Shaping a nanobody against shikimate kinase

An arginine, long and positively charged, sits just ahead of a proline and two leucines in a loop of shikimate kinase from Bacillales. That loop and the nearby helices formed the target site for a series of nanobody designs. The structures and binding effects described here are a computer model's estimates, presumably sensible but never measured.

The target sequence: MLHHNIVLIGMMGTGKSTVGSLLAAATGKTFVDLDQRIVREAGRSIPDIFAAEGEAYFRDLESAALRNTLQEQGIVLATGGGAVLREANRLAMRDGGLVVALQATADEILARVGEDPNRPLLAGGAKERITALLEERKELYAFAHLTVDTSGKSAEQVAAEILTHYRGS

The starting nanobody: QLQLVESGGGLVQAGGSMRLSCAASGTIAFFIMGWHRQAPGKQRELVAKIDLDITTYDDSVKGRFTISRDNTKNTVYLQMNSLKVEDTAVYYCAAEVFEILGSGYWGQGTQVTVSS

The predicted pose of the binder on its target:
Amino acid sequence: MLHHNIVLIGMMGTGKSTVGSLLAAATGKTFVDLDQRIVREAGRSIPDIFAAEGEAYFRDLESAALRNTLQEQGIVLATGGGAVLREANRLAMRDGGLVVALQATADEILARVGEDPNRPLLAGGAKERITALLEERKELYAFAHLTVDTSGKSAEQVAAEILTHYRGS
Amino acid sequence: QLQLVESGGGLVQAGGSMRLSCAASGTIAFFIMGWHRQAPGKQRELVAKIDLDITTYDDSVKGRFTISRDNTKNTVYLQMNSLKVEDTAVYYCAAEVFEILGSGYWGQGTQVTVSS
Repeated sequence: MLHHNIVLIGMMGTGKSTVGSLLAAATGKTFVDLDQRIVREAGRSIPDIFAAEGEAYFRDLESAALRNTLQEQGIVLATGGGAVLREANRLAMRDGGLVVALQATADEILARVGEDPNRPLLAGGAKERITALLEERKELYAFAHLTVDTSGKSAEQVAAEILTHYRGS
Repeated sequence: QLQLVESGGGLVQAGGSMRLSCAASGTIAFFIMGWHRQAPGKQRELVAKIDLDITTYDDSVKGRFTISRDNTKNTVYLQMNSLKVEDTAVYYCAAEVFEILGSGYWGQGTQVTVSS
């Protein structure tokens, strides 16, 4: 079945935004980053939302933004790593587009997020936490139509793999 | 916007003790909190962090420094004992949400000067 939307899921550091931008360019779709949309609509950064309202409130905003965004057609949507936590979100994503999970190892994720100058506290212990999150969320990504292992691949190679599936489906 | 304000710095003699405080303008319960320091001419370096109840320390301060947090007061502390001249630096409070892009916050810093 040909989908009008592509939805990217996976842990932080798996390349969702980069791969998503490449897919959007190649398909003529609009790239949408769900976290950026939440920030724009709320008028505040996500950490400020956590500090003022807490995680559960952020997850409510995330769910609402996800449902609203998936009413659009012709988009490539990159989601935050925690968007899959709620079953209602998983159902909305699967109803709303071709769901593609990007996989990476804990070491690859750590290497990518460890280069971010805006993350002052990831030195030491981050691998253990990433490993725990990967195990916790392992089954939550299983609803995807397609899973792509990003290990040893460029963003262009990952995008090409997704396009081959998207166009041949 | 979350604001972090450090206090408690100043001048102390080597061998002395000092406690730094970092007051946050919002709840810190969901944040990794930590302390960095920057000595003159050096890069800012992580000193200690606390993630839930898990603490991590730089080797140079282990056994001498203790990080703690009070989530009801939205305050993080750094107890510094057995201070050395090498501990002289500006100390910065930092906060981030582990999984969220662009989540890092820094305080303005507080000077700690250890005299021989």

Residues are numbered sequentially along each chain, not by an antibody scheme. Each design was made from, and compared with, the best one so far, called the reference.

The first design changed isoleucine 32 to valine in CDR1 and phenylalanine 98 to glutamine in CDR3. Ile32 had touched the target's Leu121, while Phe98 lay among its Met12, Leu122, Arg129, Ile130 and Leu133. Predicted affinity was much lower, and the model could not place the nanobody reliably. A polar amide probably suited that greasy pocket poorly, though the two mutations cannot be separated.

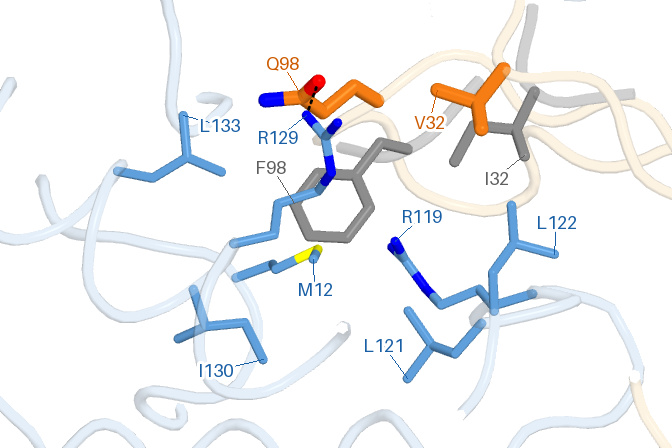
Isoleucine 32 to valine and phenylalanine 98 to glutamine, with old side chains gray, new ones orange, and target residues including Met12, Leu121 and Leu133 blue. Throughout, dashed lines are the polar contacts of just the one model drawn; only those that persist from model to model count as bonds in the text.

Next came isoleucine 100 to tyrosine, at a CDR3 position resting on the target's Ile46, Pro47 and Phe50. Predicted affinity was higher, and this became the reference. The tyrosine kept Ile46 and Phe50, reached target Asp35 and Phe58, and hydrogen-bonded to Arg59. A ring with a polar tip seemed to match a pocket that mixed aromatic and charged residues.

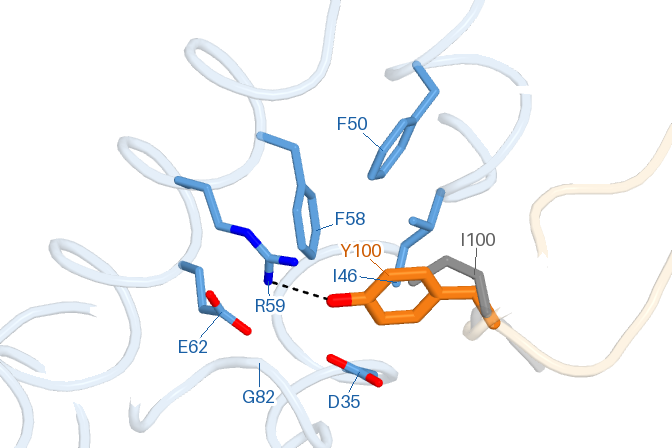
Isoleucine 100 to tyrosine, with target Asp35, Ile46, Phe50, Phe58 and Arg59.

Tyrosine 100 to leucine, in that same pocket, was paired with methionine 33 to phenylalanine, at a CDR1 position that only grazed target Leu121. The pair had far lower predicted affinity. Phe33 stayed peripheral, while Leu100 lost the target's Asp35, Phe58 and Arg59. That shorter reach plausibly hurt, although extra bulk at 33 may have contributed.

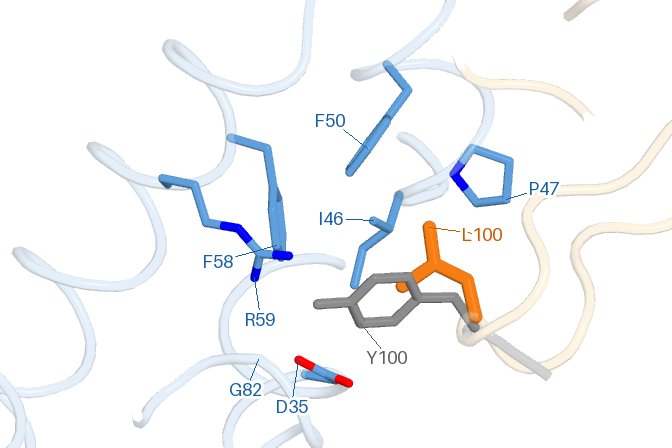
Tyrosine 100 to leucine, with target Ile46, Pro47, Phe50 and Arg59.

Glutamate 96 to lysine reversed the charge of a CDR3 residue that touched target Leu121 and formed a salt bridge with Arg119, the target's loop arginine. Predicted affinity fell sharply. The lysine kept only Leu121, and the binder's Phe98 lost its backbone hydrogen bond to Arg119. Repulsion between two positive charges may have unsettled CDR3.

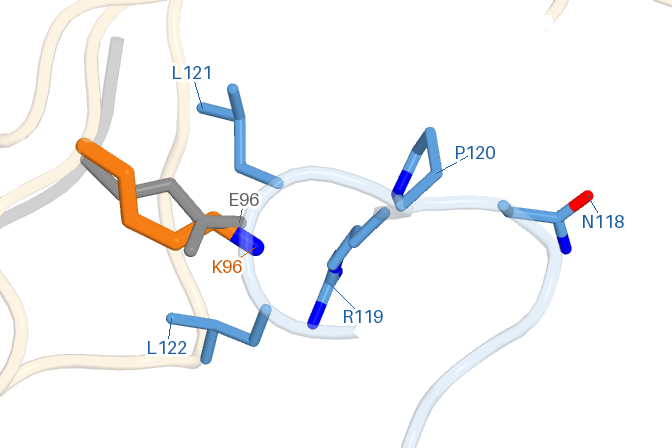
Glutamate 96 to lysine, beside target Arg119 and Leu121.

Leucine 101 to lysine replaced a CDR3 side chain lying against the target's Val113 and Arg119. Predicted affinity was about the same, so the reference stood. The lysine merely brushed target Pro47 and Arg119, suggesting that the leucine's packing had counted for little.

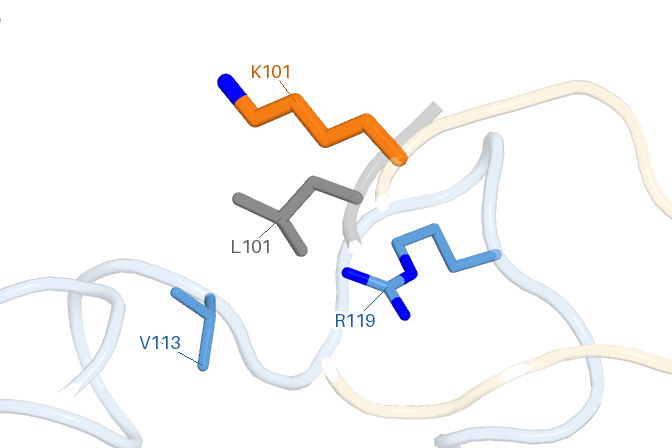
Leucine 101 to lysine, near target Val113 and Arg119.

Phenylalanine 98 to proline revisited the pocket lined by target Met12, Leu122, Ile130 and Leu133. This lowered predicted affinity. Proline touched only target Arg129, and the backbone hydrogen bond to Arg119 disappeared. Its small ring presumably left the pocket unfilled, and proline also has no backbone NH to donate.

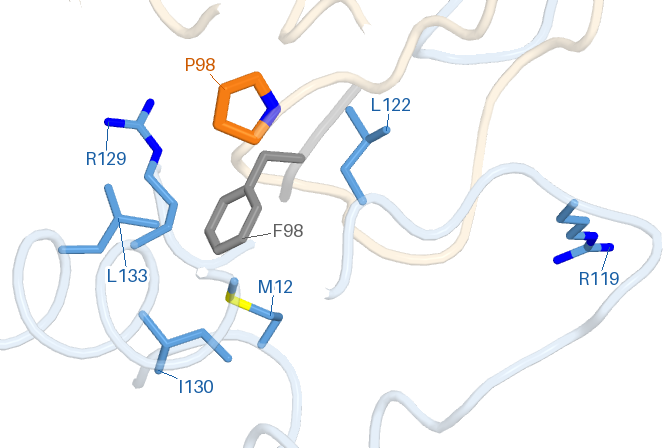
Phenylalanine 98 to proline, with target Met12, Leu122, Arg129 and Leu133.

Another design combined lysine 49 to serine in CDR2 with leucine 101 to proline. Lys49 had hydrogen-bonded to the backbone of target Leu121, Ala123 and Gly124, and Leu101 had leaned on target Val113 and Arg119. Predicted affinity came out higher, and both mutations entered the reference. Ser49 hardly reached Leu121, Pro101 kept Arg119, and the binder's Ile54 gained contact with target Glu128. These contacts do not readily explain the gain. Proline might have stiffened CDR3, but neither mutation was tested alone.

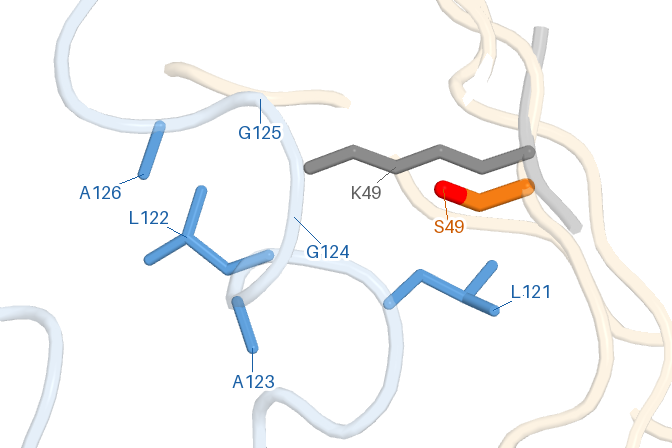
Lysine 49 to serine, beside target residues Leu121 through Ala126.

Threonine 56 to tyrosine in CDR2 came with tyrosine 105 to lysine in CDR3. Thr56 had skimmed target Gly124 and Gly125, while Tyr105 lay against target Pro47 and Asp48, hydrogen-bonding to the aspartate's backbone and side chain. The result was lower predicted affinity. Tyr56 settled on Gly124, and Lys105 kept Pro47 and made a salt bridge to Asp48. An ion pair may have been a poor exchange for the tyrosine's fit, though position 56 could share the blame.

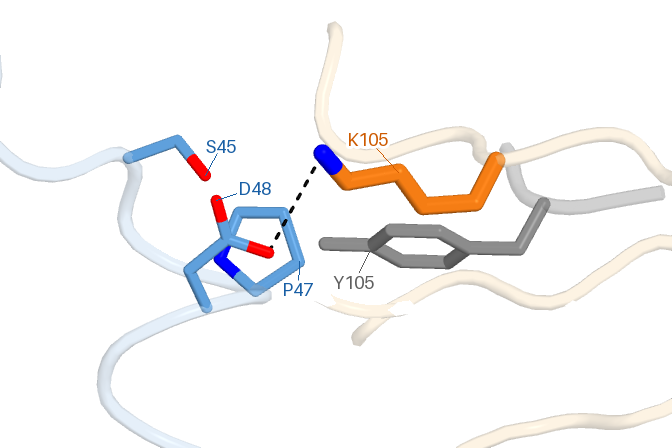
Tyrosine 105 to lysine, with target Ser45, Pro47 and Asp48.

Phenylalanine 98 to tryptophan and tyrosine 100 to alanine altered the occupants of both target pockets, one around Leu133 and the other around Phe58. Predicted affinity was far lower. Tryptophan retained most of the phenylalanine's packing, though not the backbone bond to target Arg119, whereas alanine reached only target Ile46 and Pro47. Emptying the tyrosine's pocket looked the likelier cause, but was not isolated.

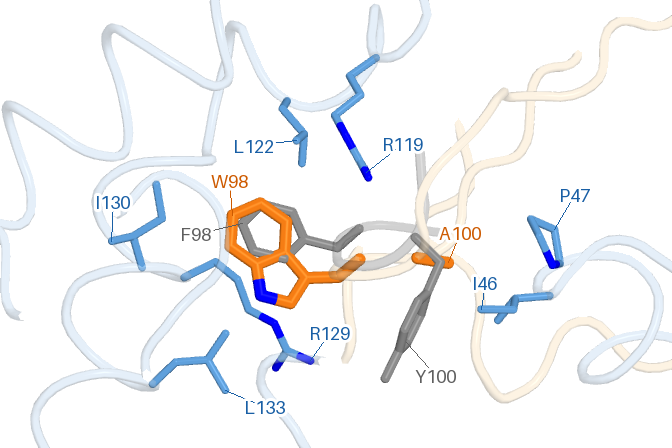
Phenylalanine 98 to tryptophan and tyrosine 100 to alanine, with target Ile46, Pro47, Leu122 and Leu133.

In CDR1, phenylalanine 31 to leucine replaced a ring that sat on target Pro47 and Ala51. Predicted affinity dropped steeply. The leucine made no lasting contact, the binder's Phe30 lost target Phe50, and Tyr100 lost its bond to target Arg59. The ring probably helped seat its neighbours as well as touching the target itself.

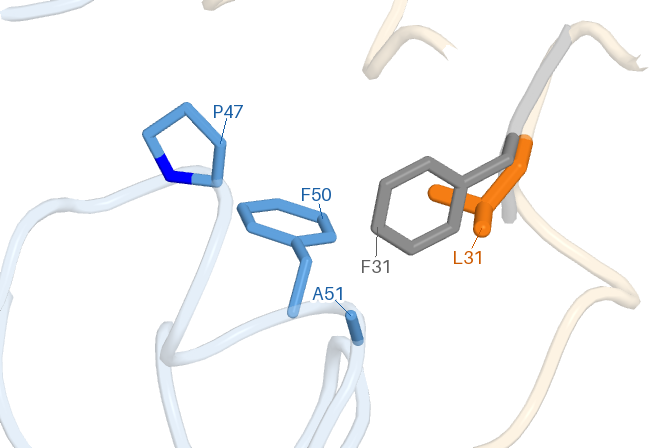
Phenylalanine 31 to leucine, near target Pro47, Phe50 and Ala51.

Phenylalanine 98 to valine, in the pocket by target Leu133, was combined with proline 101 to glutamate, which replaced a residue touching target Arg119. Together they gave much lower predicted affinity. Valine preserved the backbone bond to Arg119 but packed only against target Arg129, and the glutamate formed no salt bridge. The backbone bond was apparently not enough without a filled pocket, although losing the proline may also have mattered.

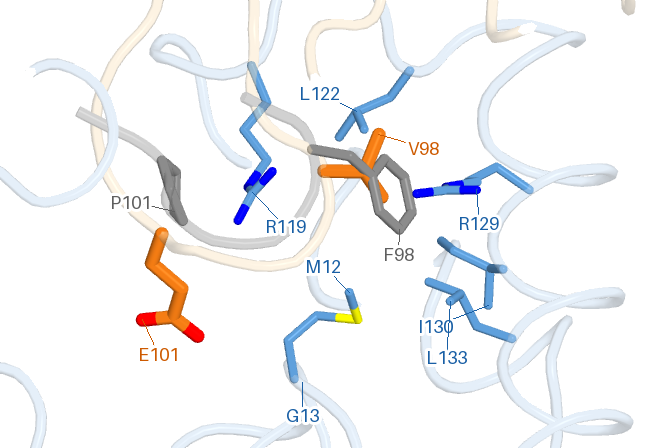
Phenylalanine 98 to valine and proline 101 to glutamate, with target Met12, Arg119 and Arg129.

Glutamate 96 to isoleucine removed the charge paired with target Arg119. Predicted affinity was essentially unchanged, and the reference kept its glutamate. The isoleucine lay against target Pro120 and Leu122, so hydrophobic packing could apparently stand in for the salt bridge.

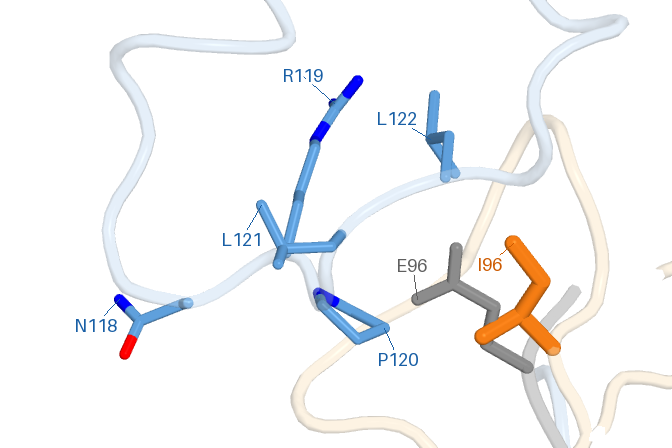
Glutamate 96 to isoleucine, with target Arg119, Pro120 and Leu122.

Threonine 56 to asparagine changed a residue at the fringe of target Gly124 and Gly125. It left predicted affinity about level and was not kept. The asparagine hydrogen-bonded to the backbone of Gly124, but such a bond at the rim may only replace one with water.

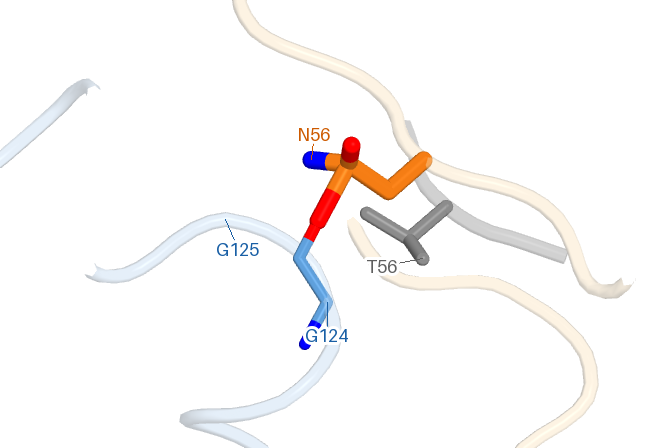
Threonine 56 to asparagine, beside target Gly124 and Gly125.

Serine 103 to threonine added a methyl group to a CDR3 residue with no consistent target contact. Neither predicted affinity nor the reference moved appreciably. The threonine found no partner either, which probably explains the indifference, and serine was retained.

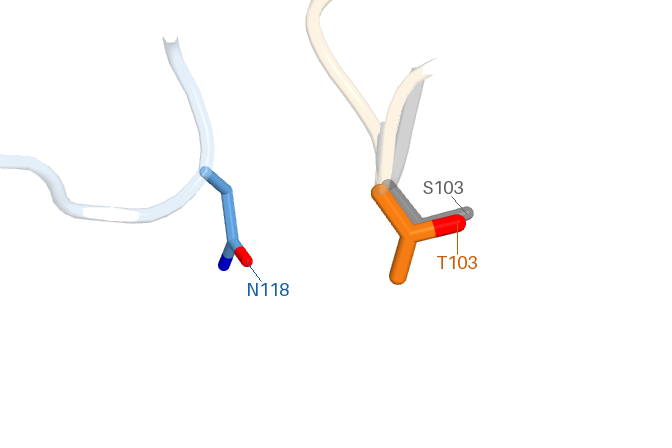
Serine 103 to threonine, with target Asn118.

Tyrosine 100 to aspartate swapped out the ring that reached target Asp35, Phe50, Phe58 and Arg59. Much lower predicted affinity followed. The aspartate touched target Pro47 and made a backbone bond to Arg119, but kept none of the tyrosine's contacts. It was probably too short for the pocket, and its charge costly near hydrophobic residues and Asp35.

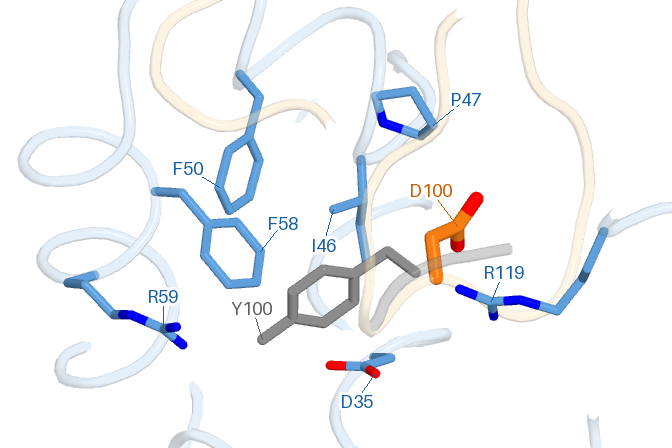
Tyrosine 100 to aspartate, with target Asp35, Pro47, Phe58 and Arg59.

Glutamate 96 to tyrosine put a ring where the acid had met target Arg119 and Leu121. Predicted affinity was lower. The tyrosine bonded to the backbone of Leu121 and touched target Leu122, but the binder's Phe31, Ile32 and His36 each lost a contact. Its bulk may have nudged the surrounding interface out of place.

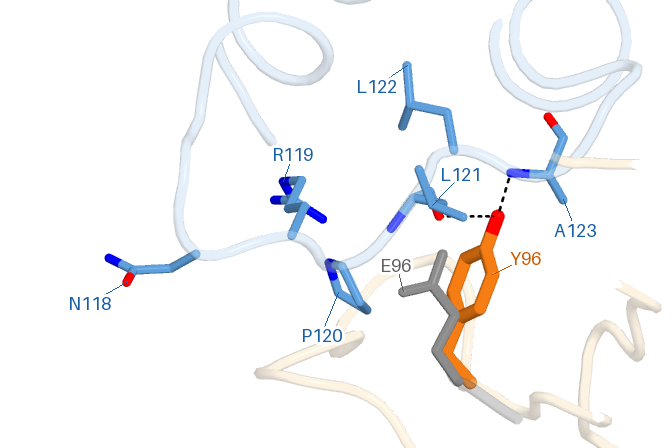
Glutamate 96 to tyrosine, along target residues Asn118 through Ala123.

Tyrosine 105 to arginine replaced the ring that covered target Pro47 and hydrogen-bonded to Asp48. This design's predicted affinity was far lower. Arginine formed a salt bridge with Asp48 and a hydrogen bond to target Ser45, but lost Pro47. As with lysine, charge seemed unable to replace the ring and its bond to the target backbone.

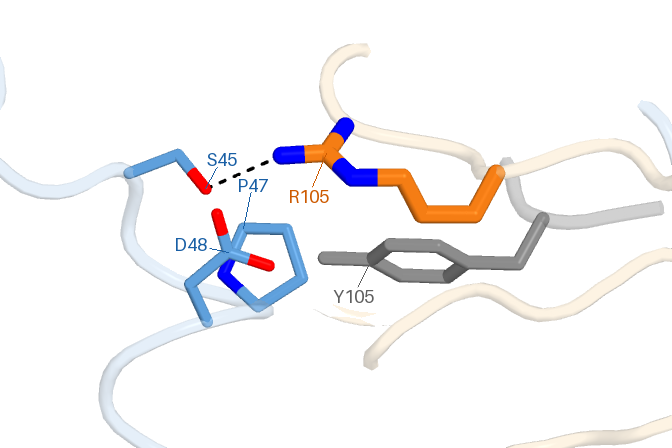
Tyrosine 105 to arginine, with target Ser45, Pro47 and Asp48.

Valine 97 to leucine lengthened a CDR3 side chain that touched only target Pro47. Predicted affinity was higher, making this the new reference. Leucine spanned the target's Ile46, Pro47 and Phe50, and likely covered that hydrophobic patch more completely.

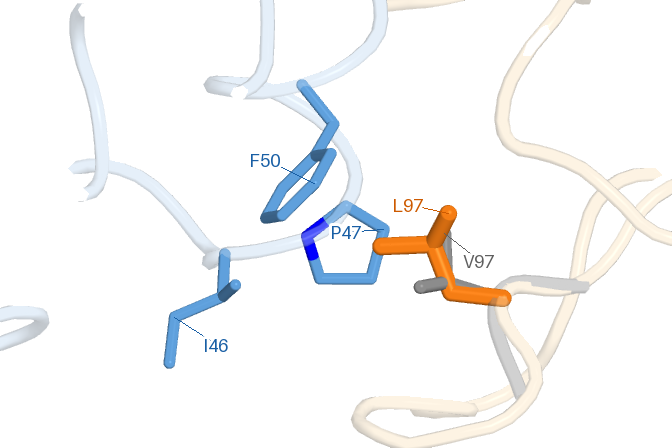
Valine 97 to leucine, with target Ile46, Pro47 and Phe50.

That design was the best overall, with a confidently modelled interface and far higher predicted affinity than the start. It carried lysine 49 to serine, valine 97 to leucine, isoleucine 100 to tyrosine and leucine 101 to proline.

The final sequence: QLQLVESGGGLVQAGGSMRLSCAASGTIAFFIMGWHRQAPGKQRELVASIDLDITTYDDSVKGRFTISRDNTKNTVYLQMNSLKVEDTAVYYCAAELFEYPGSGYWGQGTQVTVSS

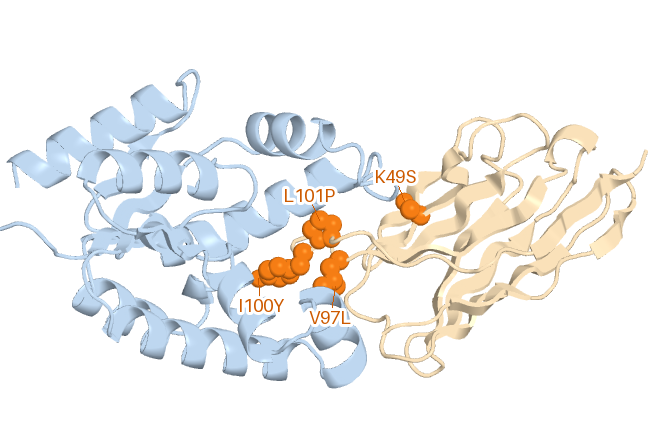
The final complex, with the target pale blue, the nanobody pale orange and side chains that differ from the start as orange spheres.

For this target, the predictions favored two aromatic anchors in CDR3: phenylalanine at 98 for the hydrophobic pocket around target Met12 and Leu133, and tyrosine at 100 to reach target Phe58 and Arg59. They also favored surrounding target Pro47 with the binder's Phe31, Leu97 and Tyr105. Binder position 96 accepted glutamate or isoleucine, positions 56, 101 and 103 allowed some variation, and Ser49 with Pro101 was supported only as a pair. The changes to avoid, by these predictions, were giving up the rings at 31, 98 or 100, trading Tyr105 for a positive charge, and placing lysine or a bulky ring at 96, beside the target's Arg119.